Biochemist: The starting design is a 92-residue minibinder against the bacterial dihydrolipoyllysine-residue succinyltransferase component of the 2-oxoglutarate dehydrogenase complex.

Target: MKKMIKMPKLSANMEMGVLVAWNKQPGETIEKGEVIFEVETDKVVIEIESMVNGTLEEVFFEEGDEVGINEVVAVLECGEQDGENG

Starting binder: RYKEIALKNFPNVSEKDIDEIAYFLVDVLEKYGLGEPYDPTDVPLETKEEIVNETMKFVKGKGFSEKQLKDIEDIIYIMHYFLVLSGLDLNN

Co-folded model of the target and the binder:
Amino acid sequence: MKKMIKMPKLSANMEMGVLVAWNKQPGETIEKGEVIFEVETDKVVIEIESMVNGTLEEVFFEEGDEVGINEVVAVLECGEQDGENG
Amino acid sequence: RYKEIALKNFPNVSEKDIDEIAYFLVDVLEKYGLGEPYDPTDVPLETKEEIVNETMKFVKGKGFSEKQLKDIEDIIYIMHYFLVLSGLDLNN
């Protein structure tokens, strides 16, 4: 099952966030609560955590990129068991 | 975690005020059905703005300066993110 991770709105006048760091790379396993990437607003840097266990499947932006609110930043493949039937 | 971020980056807003605002925001989030962990980016932006605006009405009655009000609004966006993500965990 795939989970899209989107750029959140983190300040009142935010139209874009700057992706300042990738803490995970495509192919890496992610546990719930681990930081995936970091976003800079005009005032703060916020660490974006995964809500699910899974694997970072794809990323759509590089460090330094400006990303619009609700644009898909990454796709996780969730570690659920029910998607795998014999 | 929102509290640590707020105290570090918005020194004009006290911890006591942050806590009071967070309690009120929790009440608003419960009214919108956001009492369980949920992806904050799946909340429509219009709904998020309604929640923020309702919380700001409470805040504006407390006698903050205009500079504090601007900082508090940004703090509320950060609070919204972490509270919705955690299912209203005030110790986050």

How does it sit?

Structural biologist: All structures and binding changes here are computational predictions, not observations. The binder's fourth helix lies across the target's Pro8–Ala12 loop and strand residues Ile46 and Ile48. A binder loop carrying Asp39, Thr41 and Asp42 meets target Lys3 and Lys6, while the third helix reaches target Lys9. Each candidate modifies the best design so far, the parent sequence, and its substitutions carry forward only if it improves on that parent.

Biochemist: Take Thr41Tyr/Asp74Val. Thr41 touches target Lys6 and Pro8; Asp74, in the fourth helix, touches target Ser11 and hydrogen-bonds to the Ala12 backbone.

Structural biologist: By the model, this candidate is far less likely to bind. Tyr41 keeps those neighbours and adds target Met51, but Val74 touches only target Lys43. Losing the Ala12 hydrogen bond may matter, as may tyrosine's bulk.

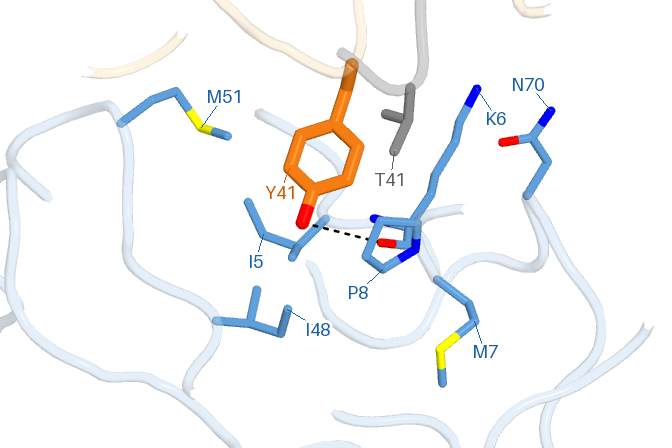
Thr41Tyr, with the old side chain gray, the new one orange, and target residues including Lys6, Pro8 and Met51 blue. These views use one predicted model apiece and draw its polar contacts as dashes; the text follows the consensus of the predictions, so the two can differ.

Biochemist: What about Asp39Glu/Glu49Asp? These binder acids form salt bridges with target Lys3 and Lys9, respectively.

Structural biologist: Binding is predicted to be less likely. Both bridges survive, but Thr41 loses its backbone hydrogen bond to target Lys6, while binder Tyr81 gains contacts. These mixed changes offer no clear explanation.

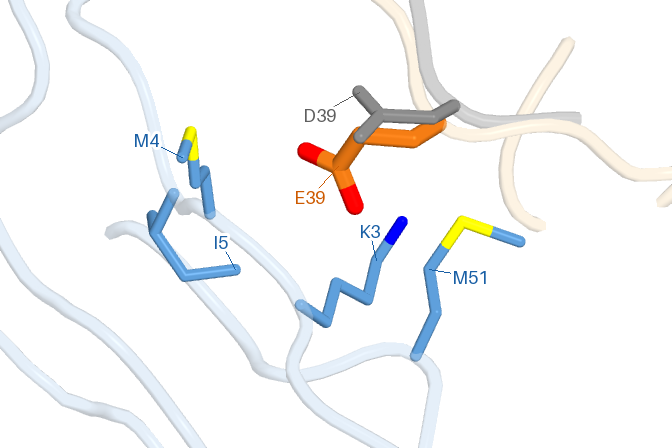
Asp39Glu beside target Lys3 and Met51.

Biochemist: Asp74Glu/Leu85Tyr changes two fourth-helix residues, one against target Ser11 and Ala12, the other against target Met51.

Structural biologist: The model makes binding much less likely. Glu74 keeps the Ala12 hydrogen bond and Tyr85 adds one to the target's Ser50 backbone, but Thr41's backbone bond disappears. Perhaps the larger side chains shift the fit.

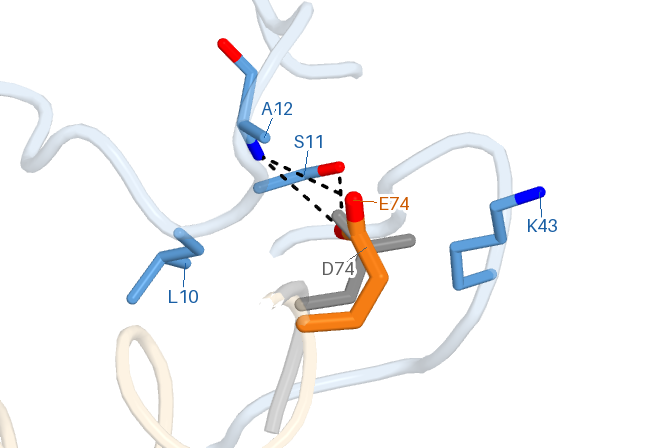
Asp74Glu with target Ser11, Ala12 and Lys43.

Biochemist: And Tyr38Lys/Leu85Gln? Loop residue Tyr38 grazes target Met51, and Leu85 rests against it.

Structural biologist: This one is more likely to bind, by the model, and becomes the parent sequence. Both new residues meet Met51 much as before, so contacts don't explain the gain. Polar side chains may suit this edge of the interface.

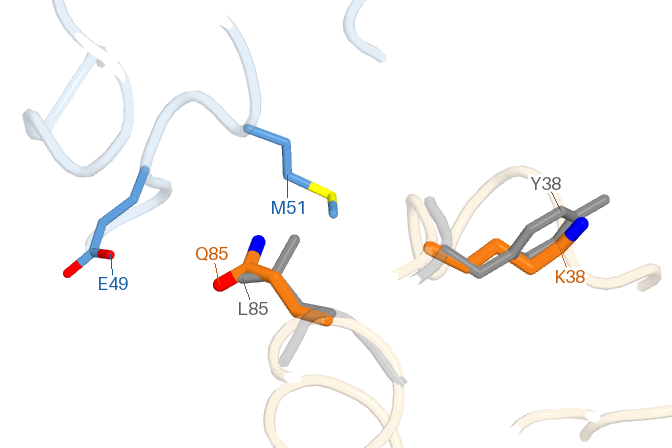
Leu85Gln and Tyr38Lys near target Glu49 and Met51.

Biochemist: In Asp42Gln/Leu45Trp, the aspartate pairs with target Lys3 and Lys6, and the third-helix leucine sits against target Lys9 and Ile69.

Structural biologist: The prediction is that it's less likely to bind. Neither replacement holds a lasting contact, and neighbouring interactions go too. Tryptophan may be too large for the leucine's place, though the two effects can't be separated.

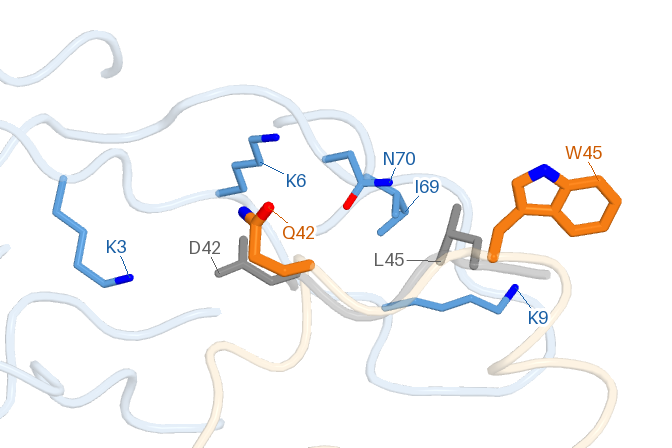
Asp42Gln and Leu45Trp with target Lys3, Lys6, Lys9 and Ile69.

Biochemist: Arg1Tyr/Leu45Thr changes that same leucine and the N-terminal arginine, which pairs with target Glu47 and Glu49.

Structural biologist: Binding becomes less likely in the model. Tyr1 hydrogen-bonds to the target's Glu47 backbone, while Thr45 merely brushes target Asn70. Threonine may be too short and polar to replace leucine's packing.

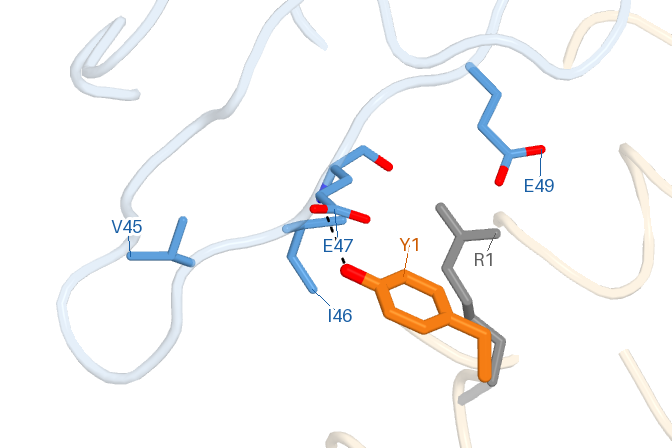
Arg1Tyr beside target Glu47 and Glu49.

Biochemist: How does Asp39Val/Asp42Tyr fare? Both loop acids pair with target Lys3, and Asp42 also with Lys6.

Structural biologist: It comes out less likely to bind. Val39 has no stable partner, Tyr42 only skims target Lys6 and Asn70, and Thr41 loses both its hydrogen bond and its packing. The modelled loop seems to disengage as a whole.

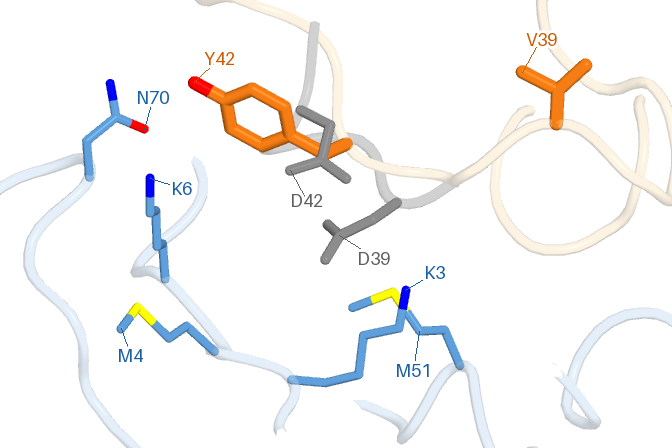
Asp42Tyr and Asp39Val near target Lys3, Lys6 and Asn70.

Biochemist: Consider Tyr23Glu/Lys48Gln. Tyr23, in the second helix, has no regular target contact; Lys48, in the third, hydrogen-bonds to the target's Lys9 backbone.

Structural biologist: The model finds it more likely to bind, so both substitutions join the parent sequence. Gln48 keeps the hydrogen bond, although binder Glu49 loses its salt bridge. A more negative binder may suit this lysine-rich surface, and either substitution could contribute.

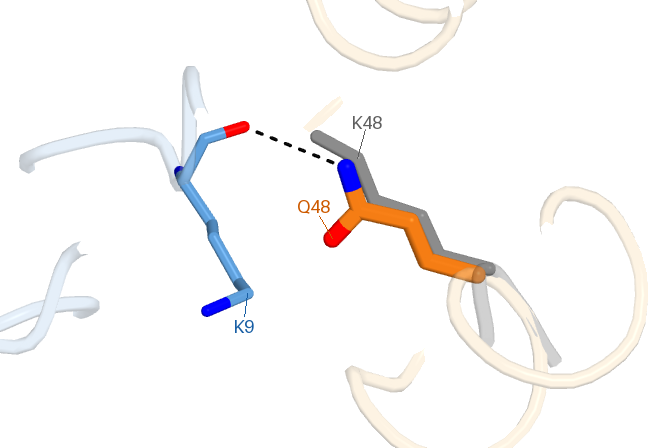
Lys48Gln beside target Lys9.

Biochemist: What of Phe10Val/Tyr81Val? Loop residue Phe10 lies against target Lys43 and Val44, and fourth-helix Tyr81 against target Pro8 and Leu10.

Structural biologist: Less likely to bind, by the model. Val10 loses contact, and Val81 retains only target Leu10. Valine probably cannot span the gaps that the rings fill.

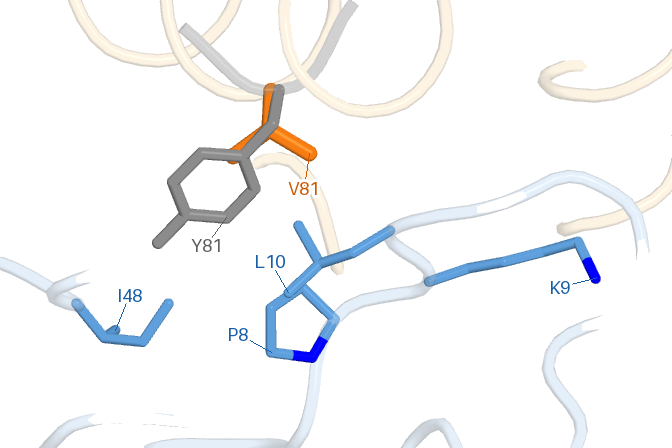
Tyr81Val with target Pro8, Leu10 and Ile48.

Biochemist: Thr41Pro/Tyr77Trp alters the threonine on target Lys6 and Pro8, and a fourth-helix tyrosine lying along target Lys9 through Ala12.

Structural biologist: The predicted likelihood of binding falls sharply. Trp77 covers the same residues, but Pro41 loses its hold on the target. Proline lacks an amide hydrogen and restricts the backbone, making it a plausible cause, though tryptophan may contribute.

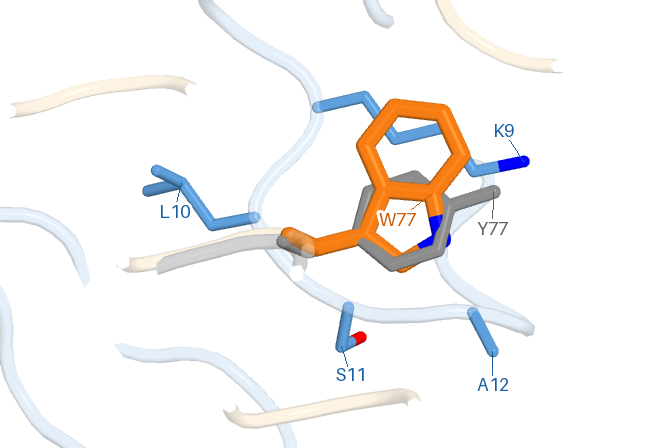
Tyr77Trp along target Lys9, Leu10, Ser11 and Ala12.

Biochemist: And Asn9Leu/Thr41Asp? Asn9, in the first helix, touches target Val44; Thr41 has its Lys6 and Pro8 contacts on the target.

Structural biologist: The model rates this less likely to bind. Leu9 still meets Val44, and Asp41 bonds to the Lys6 backbone but leaves Pro8. Binder Leu45 and Asp74 also lose some packing, suggesting that threonine helps seat the wider interface.

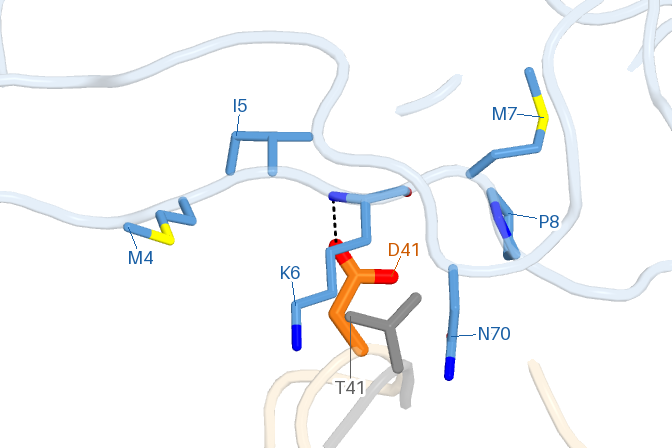
Thr41Asp near target Lys6 and Pro8.

Biochemist: In Ile5Val/Asp39Ser, the first-helix isoleucine touches target Ile46, and the aspartate pairs with target Lys3.

Structural biologist: Binding is computed to be about as likely as before, so the parent sequence stays. Val5 touches target Val44 and Ile46, while Ser39 only grazes target Met51. The Asp39 salt bridge appears dispensable here.

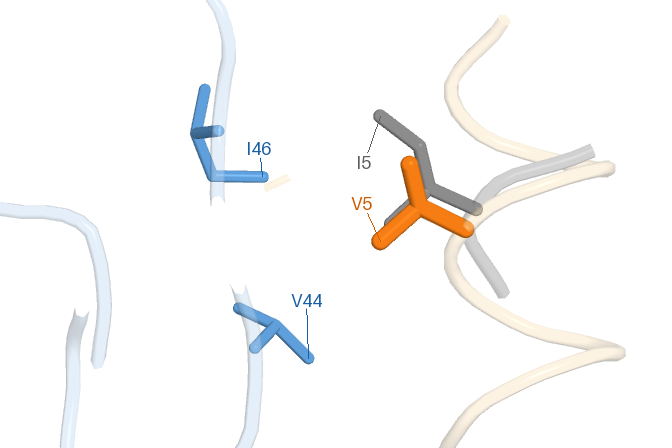
Ile5Val beside target Val44 and Ile46.

Biochemist: What about Leu45Tyr/Ile78Phe? Leu45 rests on target Lys9 and Ile69, and fourth-helix Ile78 on target Ile46.

Structural biologist: This candidate is predicted less likely to bind. Phe78 reaches target Val44 as well as Ile46, but Tyr45 hardly meets Lys9. As with tryptophan and threonine, losing leucine's fit may be the cost.

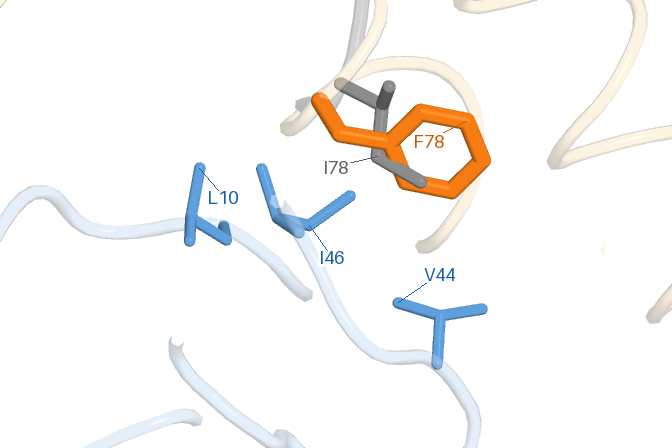
Ile78Phe with target Leu10, Val44 and Ile46.

Biochemist: Take Arg1Ser/Ala6Val. Arg1 forms a salt bridge with target Glu49; Ala6, in the first helix, has no consistent target contact.

Structural biologist: Binding is more likely, by the model, and this becomes the parent sequence. Neither new residue holds onto the target, so the contacts leave the improvement unexplained.

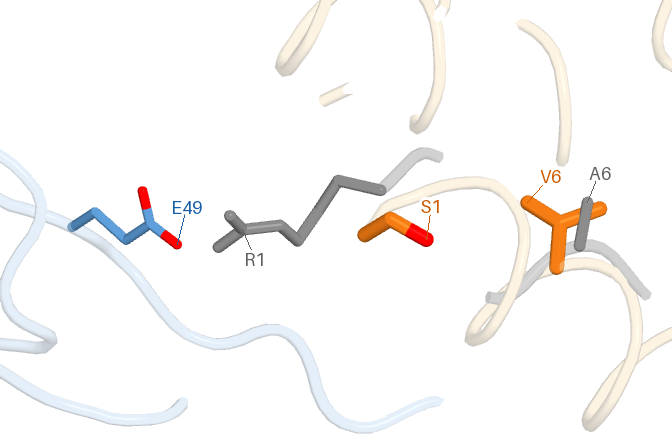
Arg1Ser and Ala6Val, shown with target Glu49.

Biochemist: And Asp42Glu/Glu73Phe? Binder Asp42 bridges target Lys3 and Lys6, while fourth-helix Glu73 touches target Ala12.

Structural biologist: The modelled chance of binding hardly moves, and neither substitution is kept. Glu42 retains only the Lys3 bridge, and Phe73 still touches Ala12. Both positions seem fairly tolerant.

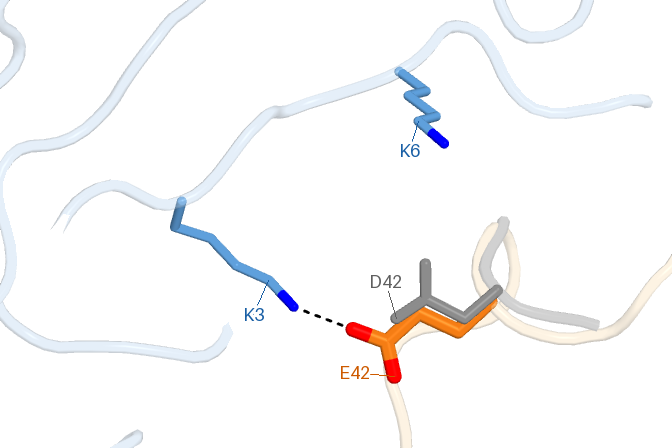
Asp42Glu beside target Lys3 and Lys6.

Biochemist: Asp39Glu/Asp42Ser returns to the two loop acids facing those target lysines.

Structural biologist: The model finds it about equally likely to bind, leaving the parent sequence unchanged. Glu39 pairs with target Lys3, while Ser42 has no lasting contact. The bridges from position 42 look optional.

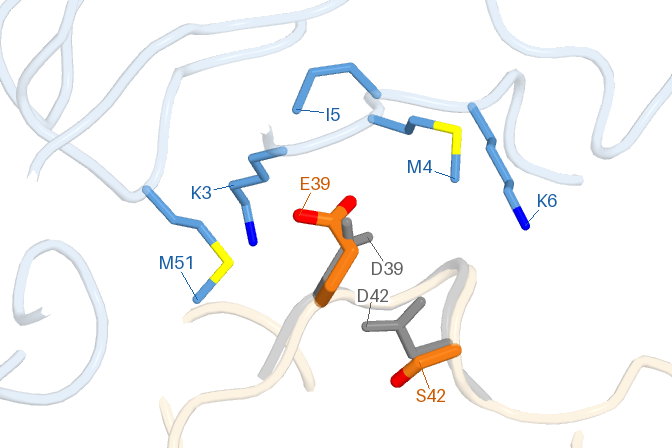
Asp39Glu and Asp42Ser near target Lys3, Lys6 and Met51.

Biochemist: What does Asp42Lys/Asp71Gln do? Binder Asp42 has those same lysine partners, and fourth-helix Asp71 pairs with target Lys43.

Structural biologist: Predicted binding is about as likely as before, so the parent sequence stands. Gln71 loses its partner, but Lys42 finds target Glu84, near the C-terminus. That new bridge may offset the losses, or the old ones may contribute little.

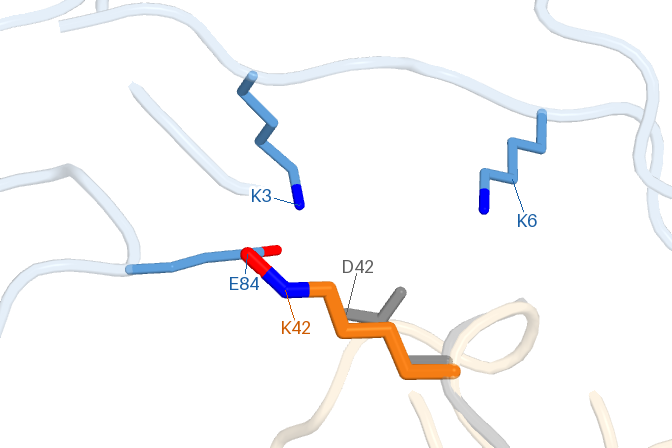
Asp42Lys with target Lys3, Lys6 and Glu84.

Biochemist: Consider Asp74Tyr/Phe82Ile. Asp74 touches target Ser11, bonds to the Ala12 backbone and pairs with Lys43; fourth-helix Phe82 covers target Ile46.

Structural biologist: By the model, it's less likely to bind. Tyr74 hydrogen-bonds to target Asp42 but gives up the Ala12 bond and the salt bridge, and Ile82 falls out of contact. Either position could account for the decline.

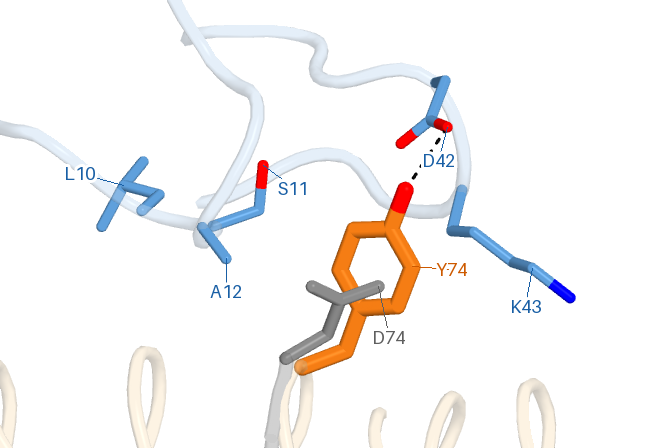
Asp74Tyr among target Ser11, Ala12, Asp42 and Lys43.

Biochemist: Which design is best overall?

Structural biologist: The one carrying Arg1Ser/Ala6Val/Tyr23Glu/Tyr38Lys/Lys48Gln/Leu85Gln. The model makes it far more likely to bind than the starting design and is confident about its interface.

Final binder: SYKEIVLKNFPNVSEKDIDEIAEFLVDVLEKYGLGEPKDPTDVPLETQEEIVNETMKFVKGKGFSEKQLKDIEDIIYIMHYFLVQSGLDLNN

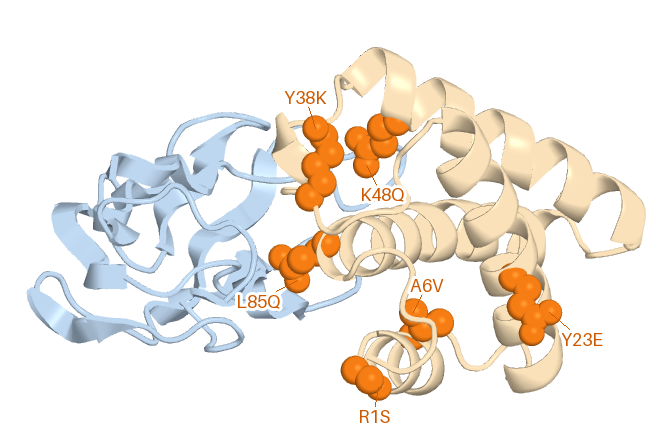
The final complex, with the target pale blue, the binder pale orange, and side chains that differ from the start as orange spheres.

Biochemist: So what does this target want from a binder?

Structural biologist: The substitutions come in pairs, so individual roles are inferences. The predictions favor a fourth helix with aromatic and hydrophobic side chains: Tyr77 and Tyr81 along the target's Pro8–Ala12 loop, and Ile78 and Phe82 over target Ile46. Binder Phe10 extends that surface to target Val44. They also favor threonine at 41 against target Lys6 and Pro8, leucine at 45 against target Lys9 and Ile69, and a short acid at 74 for the target's Ala12 backbone and Lys43.

Around that core, they favor neutral, polar glutamine at 48 and 85, along with substitutions that make little or no contact. Salt bridges from binder positions 1, 39, 42 and 71 appear individually expendable. The predictions argue against replacing Thr41, Leu45 or Asp74, shrinking the contacting aromatic residues, or making both loop acids hydrophobic at once.